Student: The target is a DUF7660 domain-containing protein from Actinomycetes, and both chains are numbered sequentially, with no antibody scheme.

Target: MELEDRAGNVRTRQDLAELLGLLAQDCAQHGDEWENPTLERYLEAMAAWVASMASLYRNRGQEPPESPSWELCARMLLAARNYE

Starting nanobody: QVQLQESGGGLVQAGGSLRLSCTASGRRLSRYLIGWFRQAPGKEREFVATVLMSDGSTDYADSVKGRFTISRDNAKNTVYLQMNSLKPEDTAVYYCAAAHRRPTRSIEAFYYWGQGTQVTVSS

Predicted structure:
Amino acid sequence: MELEDRAGNVRTRQDLAELLGLLAQDCAQHGDEWENPTLERYLEAMAAWVASMASLYRNRGQEPPESPSWELCARMLLAARNYE
Amino acid sequence: QVQLQESGGGLVQAGGSLRLSCTASGRRLSRYLIGWFRQAPGKEREFVATVLMSDGSTDYADSVKGRFTISRDNAKNTVYLQMNSLKPEDTAVYYCAAAHRRPTRSIEAFYYWGQGTQVTVSS
């Protein structure tokens, strides 16, 4: 299962912790495939994604979530790898 | 930022063909996975096809395999969707989208979207 597919299964803090571990492994093993593999670039991308989140959801035909969730945290963390 | 613009939509009779184009500005597409998605009225947006711009590898939804062909022209920063043997159920707004160059069908991985082009297939 691709990391992108796992975000929908993140319902609890334990699910998020597991995802973070997989993300750390992916960075170590496949970080050259990430657009933003350094801490500074990753955090900048995350900030940009969060700032633009409503538009990103609407641009793909979805409504943005109204409140934070463990799933939303997972989607943010995954997006920050490659969001420019 | 990548800006994407679709063109080539229209009205066509069942069995006919259309060729959609997606042209990018702002950045070269060579580092991206480019996809076509479509959305029929009252339905969720669905995957149609992707091409990885770096090596040309493709993926297709089962409903269009054998009828649609996605191709690229890196020199023109453009991706095409050739749609043959069109059926009324292909009627939808077709959207071009871009993701980082890692093959995927997951809509959430596509961060850049065009405005869409309408395709209508009459019986």

All structures and binding effects here are computed rather than measured.

What is the predicted effect of the binder mutations R102I/I107F on binding?

Tutor: Decline. Both sit in CDR3, where one removes a positive charge and the other adds an aromatic ring. Neither the starting design nor this mutant docks reliably, so contacts cannot explain the drop. The starting design stays as the parent, the best design so far.

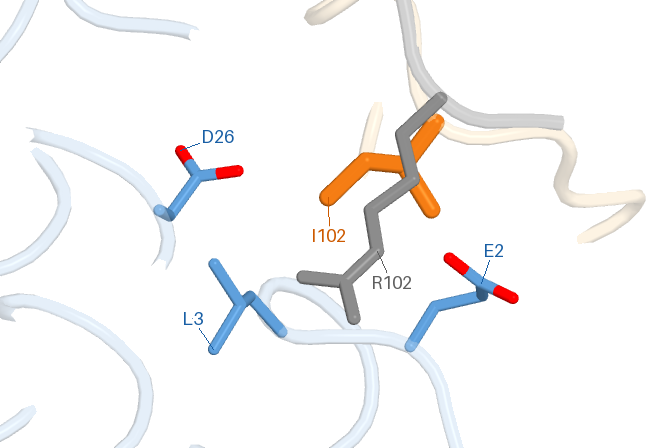
R102I near target E2, L3 and D26, with the old binder laid onto the new pose, the old side chain gray, the new one orange and target residues blue. Dashes in these pictures mark polar contacts in a single prediction; the description keeps to bonds found in a majority of the models.

Student: Does R27N/I107Y make the binder bind better?

Tutor: No, it is predicted to bind worse. CDR1 trades an arginine for a neutral amide, and position 107 again becomes aromatic. With no trustworthy placement on the target, the cause is unclear, and the parent stays.

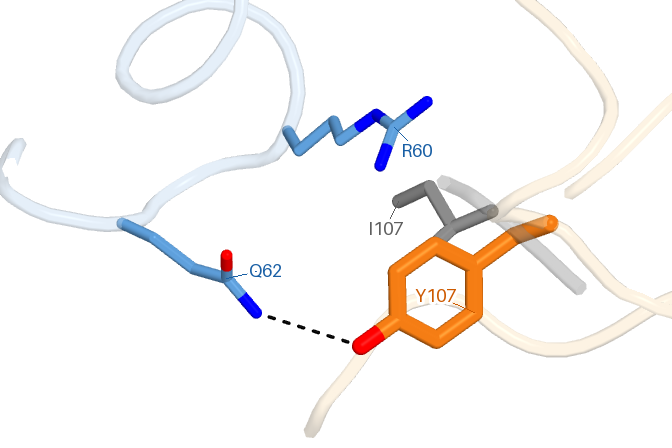
I107Y beside target R60 and Q62.

Student: Weaker or stronger with R31F?

Tutor: Weaker, by prediction, so it is dropped. This single CDR1 mutation replaces a positive side chain with a hydrophobic ring. The charge may be useful against this acidic target, though there is no dependable pose to show how.

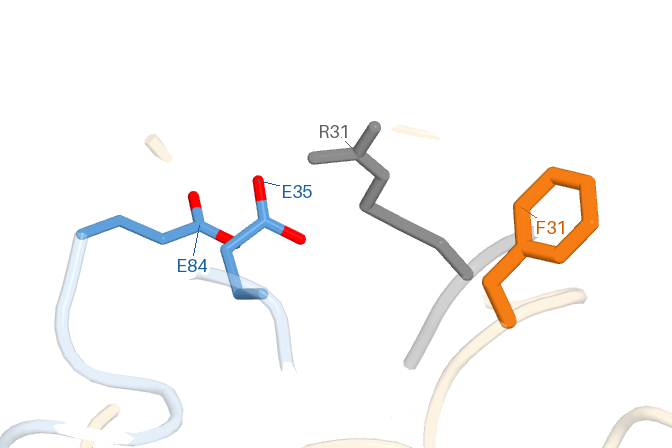
R31F with target E35 and E84.

Student: How does I107K/Y112K fare against the target compared with the parent?

Tutor: It fares worse in the model and is set aside. The complex remains uncertain, so contacts offer no reason, but simply adding positive charge to CDR3 appears insufficient.

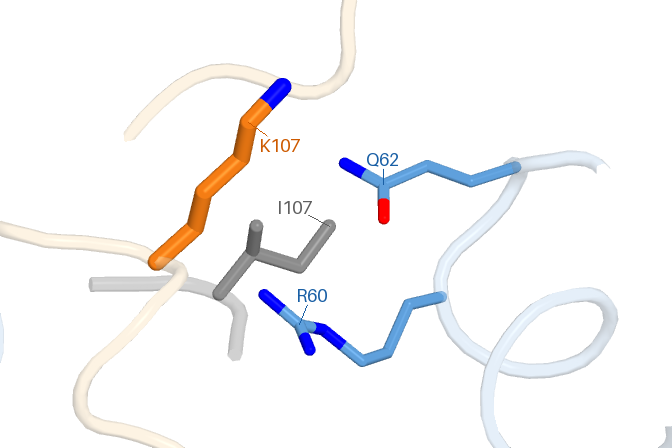
I107K near target R60 and Q62.

Student: Is predicted binding lower or higher after Y111M?

Tutor: Higher. The binder now takes a well-defined position, with M111 in CDR3 resting against target Y83. A flexible, nonpolar methionine can mould itself to an aromatic ring, which may help, although the tyrosine has no reliable earlier pose for comparison. This mutant becomes the parent.

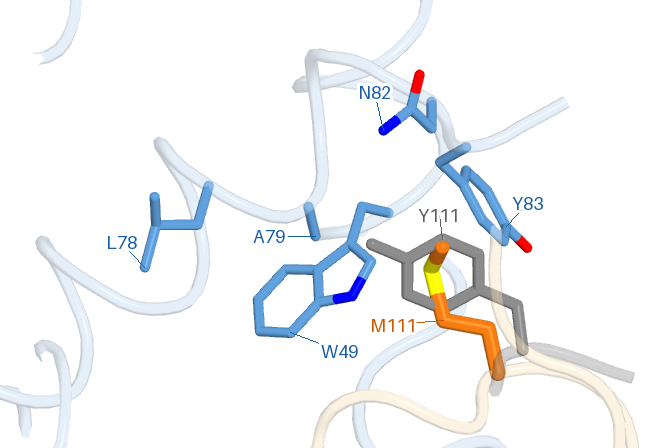
Y111M among target W49, L78, A79, N82 and Y83.

Student: Briefly, what is the binding consequence of R101L/S106E?

Tutor: A large predicted decline. In the parent's CDR3, R101 lies against target E33, and S106 hydrogen-bonds to target D5. The mutant no longer docks convincingly. Removing a positive charge beside one acid and adding a negative charge beside another could both hurt, but their effects cannot be separated. Neither is kept.

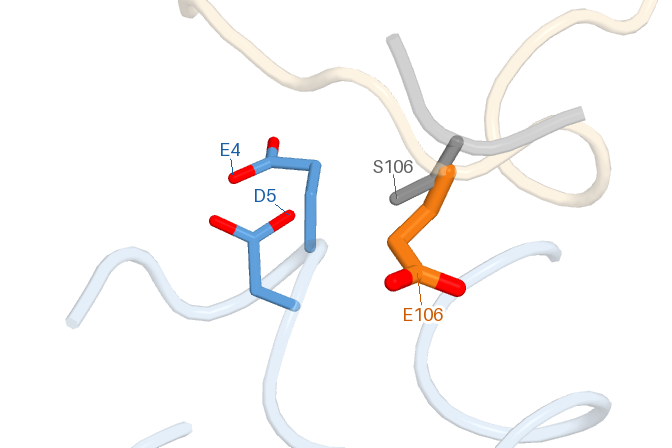
S106E beside target E4 and D5.

Student: Does M111N/Y112I improve binding?

Tutor: No, predicted binding falls, and the parent stands. Binder M111 contacts target Y83, while binder Y112 only grazes target E84. The mutant has no settled pose. A short, polar asparagine may replace methionine's packing poorly, though Y112I could contribute too.

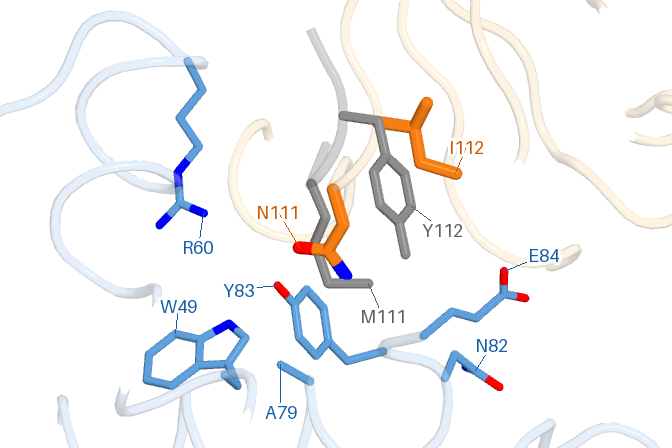
M111N/Y112I with target W49, R60, A79, N82, Y83 and E84.

Student: Is the binder weaker or stronger with S106G?

Tutor: Neither, as modelled. Glycine gives up serine's hydrogen bond to target D5 and keeps only a faint contact, which suggests that this bond is dispensable here. The parent keeps its serine.

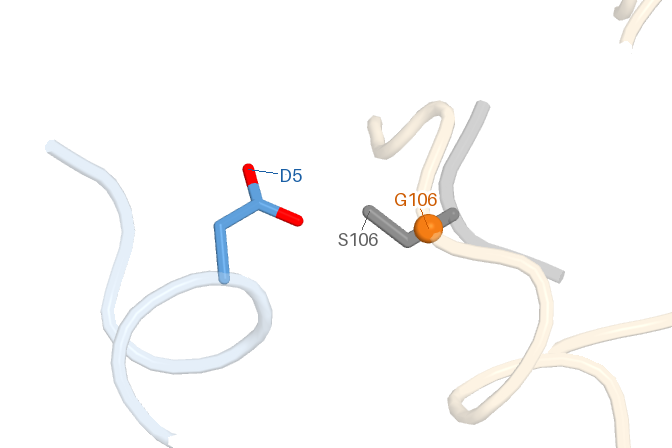
S106G next to target D5.

Student: How does R31F/S106L compare with the parent?

Tutor: It is predicted to fare far worse and is discarded. It removes binder R31's salt bridge to target E35 and binder S106's hydrogen bond to target D5, and no credible pose remains. Since glycine is tolerated at 106, the lost hydrogen bond alone is an unlikely cause. Losing the salt bridge, or placing bulky hydrophobic groups beside carboxylates, seems more plausible.

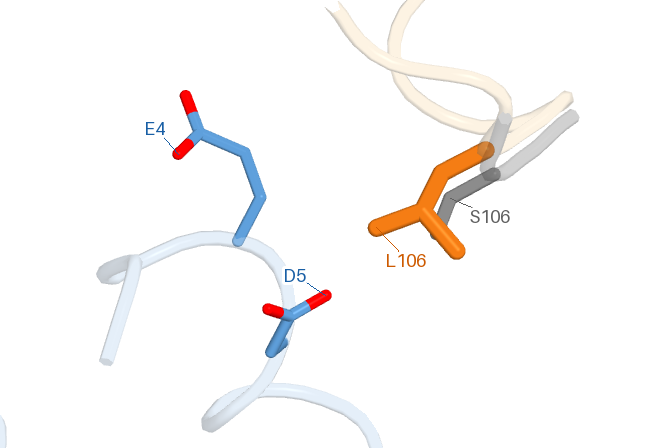
S106L near target E4 and D5.

Student: Is binding lower or higher after Y32R/M111Y?

Tutor: Neither; the prediction is essentially the same, so the parent stays. In CDR1, R32 turns a marginal contact with target E84 into a salt bridge. Binder Y111 still meets target Y83, adds packing against A79 and N82, and hydrogen-bonds to the A79 backbone. Elsewhere, binder R101 gains a hydrogen bond to the backbone of target D32, but binder R102 loses its packing against target E4, and binder T104 its hydrogen bond to target D5. Gains and losses may cancel. Tyrosine can evidently fit at 111, at least alongside R32.

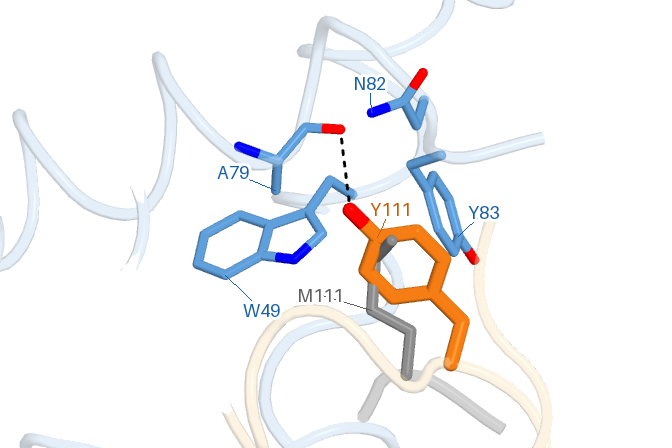
M111Y among target W49, A79, N82 and Y83.

Student: What verdict describes the predicted effect of P103A/S106N?

Tutor: Improvement. Binder A103 brushes target E4, where proline has no steady contact, and N106 exchanges serine's hydrogen bond for light contact with target E4 and D5. The neighbours shift too: binder T104 settles against target E2 and D5, while binder R102 moves its packing from target E4 to E33, taking over from binder R101. Removing proline's constraint may let CDR3 sit better, but neither mutation can be credited alone. Both pass into the new parent.

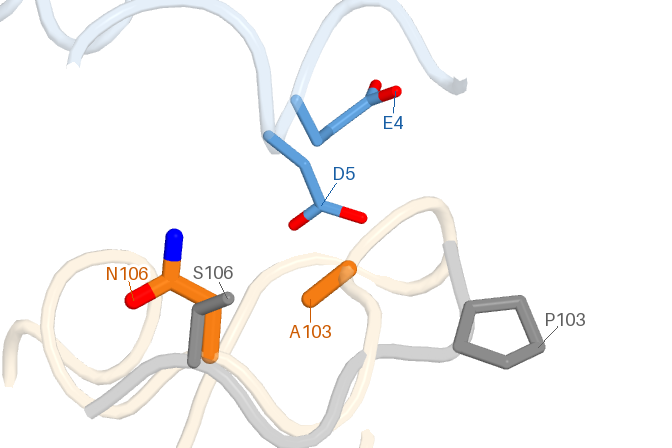
P103A/S106N beside target E4 and D5.

Student: Weaker or stronger with R101S/Y112R?

Tutor: Much weaker in the prediction, so the parent is retained. Binder R101 only skims target E33, and binder Y112 only skims target Y83 and E84, yet the mutant loses any reliable placement. Such slight contacts do not explain so large a fall.

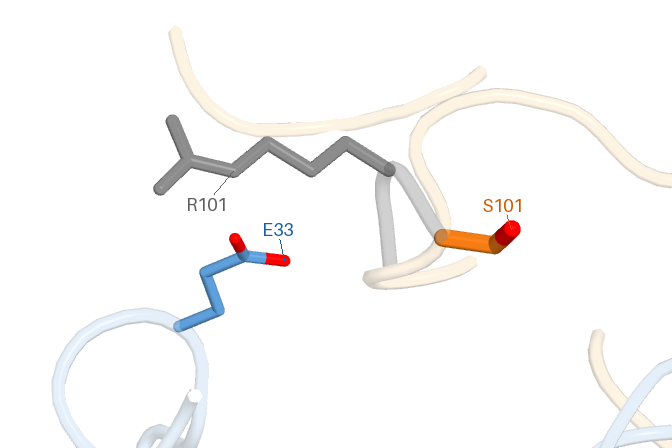
R101S near target E33, with the mutant laid onto the earlier design's pose.

Student: How does E108Y fare relative to the parent?

Tutor: It fares better in the model. In CDR3, E108 lies against target R60 and R75 and forms a salt bridge with R75. Tyrosine gives up that bridge, keeps the packing and also reaches target Y57. Its broad ring may suit this patch of arginine and aromatic side chains better than a charge does.

Binder N106 now hydrogen-bonds to target D5 and presses against E4, and binder R102 meets target H30. In exchange, R102 loses a salt bridge to target E4, and binder T104 loses its hold on target D5. E108Y is carried forward.

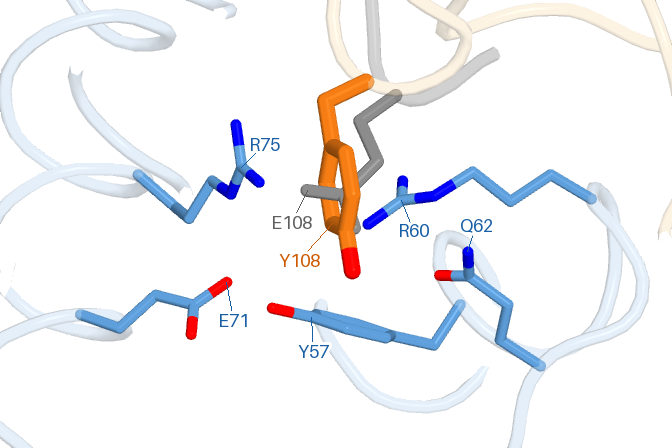
E108Y with target Y57, R60, Q62, E71 and R75.

Student: Is binding lower or higher after R31G/F110I?

Tutor: Far lower, as computed, and neither mutation is kept. Glycine removes binder R31's packing and salt bridge with target E35, whereas binder F110 has only a glancing contact with target R60 to lose. The mutant's pose is unresolved. Losing R31 is a reasonable suspect given R31F, but F110 might also support the shape of CDR3.

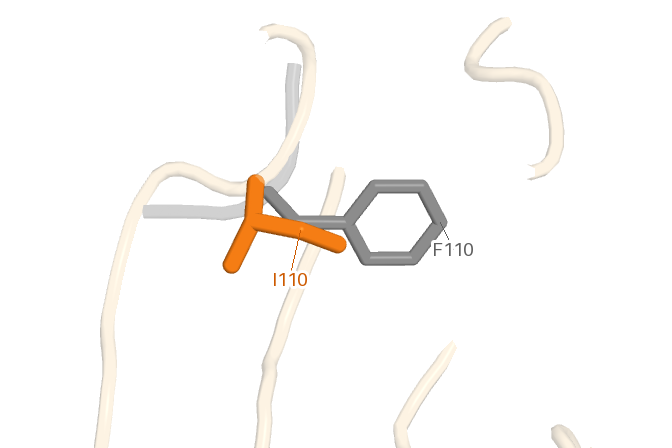
F110I, with no target residue close enough to be drawn.

Student: What is the predicted consequence of M53W/Y112N?

Tutor: Improvement. Yet position 53 in CDR2 has no steady target contact before or after, and N112 gives up tyrosine's faint contacts with target Y83 and E84. Binder H100 switches its hydrogen bond from target E35 to the E33 backbone, binder R101 replaces R102 in a salt bridge with target E33, and binder R28 loses its bridge to target E35. The effect may be indirect, as these exchanges do not clearly explain it. The pair joins the parent.

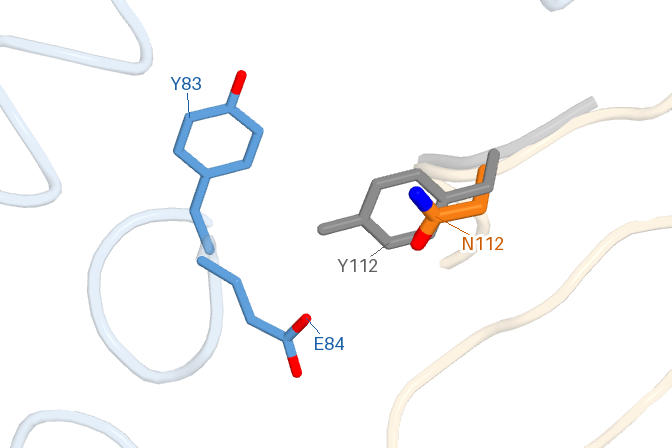
Y112N with target Y83 and E84.

Student: Does R102S make the binder bind better?

Tutor: No, predicted binding stays about the same, and the parent is unchanged. Binder R102 forms a salt bridge with target D26 and lies along H30 and E33, but it also sits near the target's positive R81. Serine merely grazes target N82. Binder H100 regains its hydrogen bond to target E35, while binder M111 loses packing against target A79. Relief from charge repulsion may help offset the lost contacts.

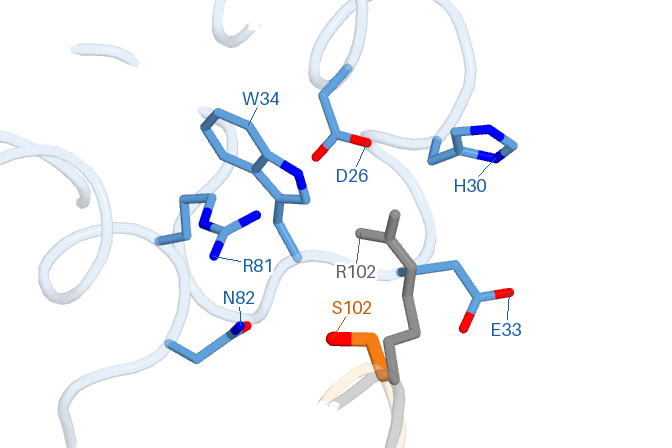
R102S among target D26, H30, E33, W34, R81 and N82.

Student: Which design comes out best overall?

Tutor: The one carrying M53W/P103A/S106N/E108Y/Y111M/Y112N. It is predicted to bind far better than the start, with a confidently modelled interface.

Its sequence: QVQLQESGGGLVQAGGSLRLSCTASGRRLSRYLIGWFRQAPGKEREFVATVLWSDGSTDYADSVKGRFTISRDNAKNTVYLQMNSLKPEDTAVYYCAAAHRRATRNIYAFMNWGQGTQVTVSS

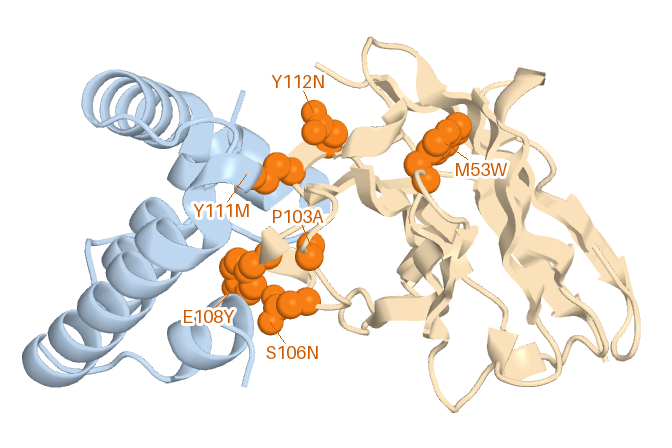
The whole final complex, with the target pale blue, the binder pale orange and side chains that differ from the start as orange spheres.

Student: What does this target want from a binder?

Tutor: The predictions favor positive and polar side chains facing its acidic residues. Binder R31 bridges target E35 and E84, and every mutant replacing it does worse. Binder Y32 hydrogen-bonds to target E84, while binder H100 and R101 engage target E33. Binder R102 reaches target D26, though serine serves about equally. At binder position 106, beside target E4 and D5, small neutral residues are favored: asparagine, serine or glycine.

Elsewhere they favor packing, with tyrosine at binder position 108 against target Y57, R60 and R75, and methionine at 111 against target A79 and Y83. Each brings a predicted gain as a single mutation. Binder I107 and framework residues R45 and W113 also gather around target R60.

The predictions argue against removing binder R31. More tentatively, because these mutations come in pairs, they disfavor replacing binder R101 or F110, or putting glutamate or leucine at 106, an aromatic residue or lysine at 107, or asparagine at 111.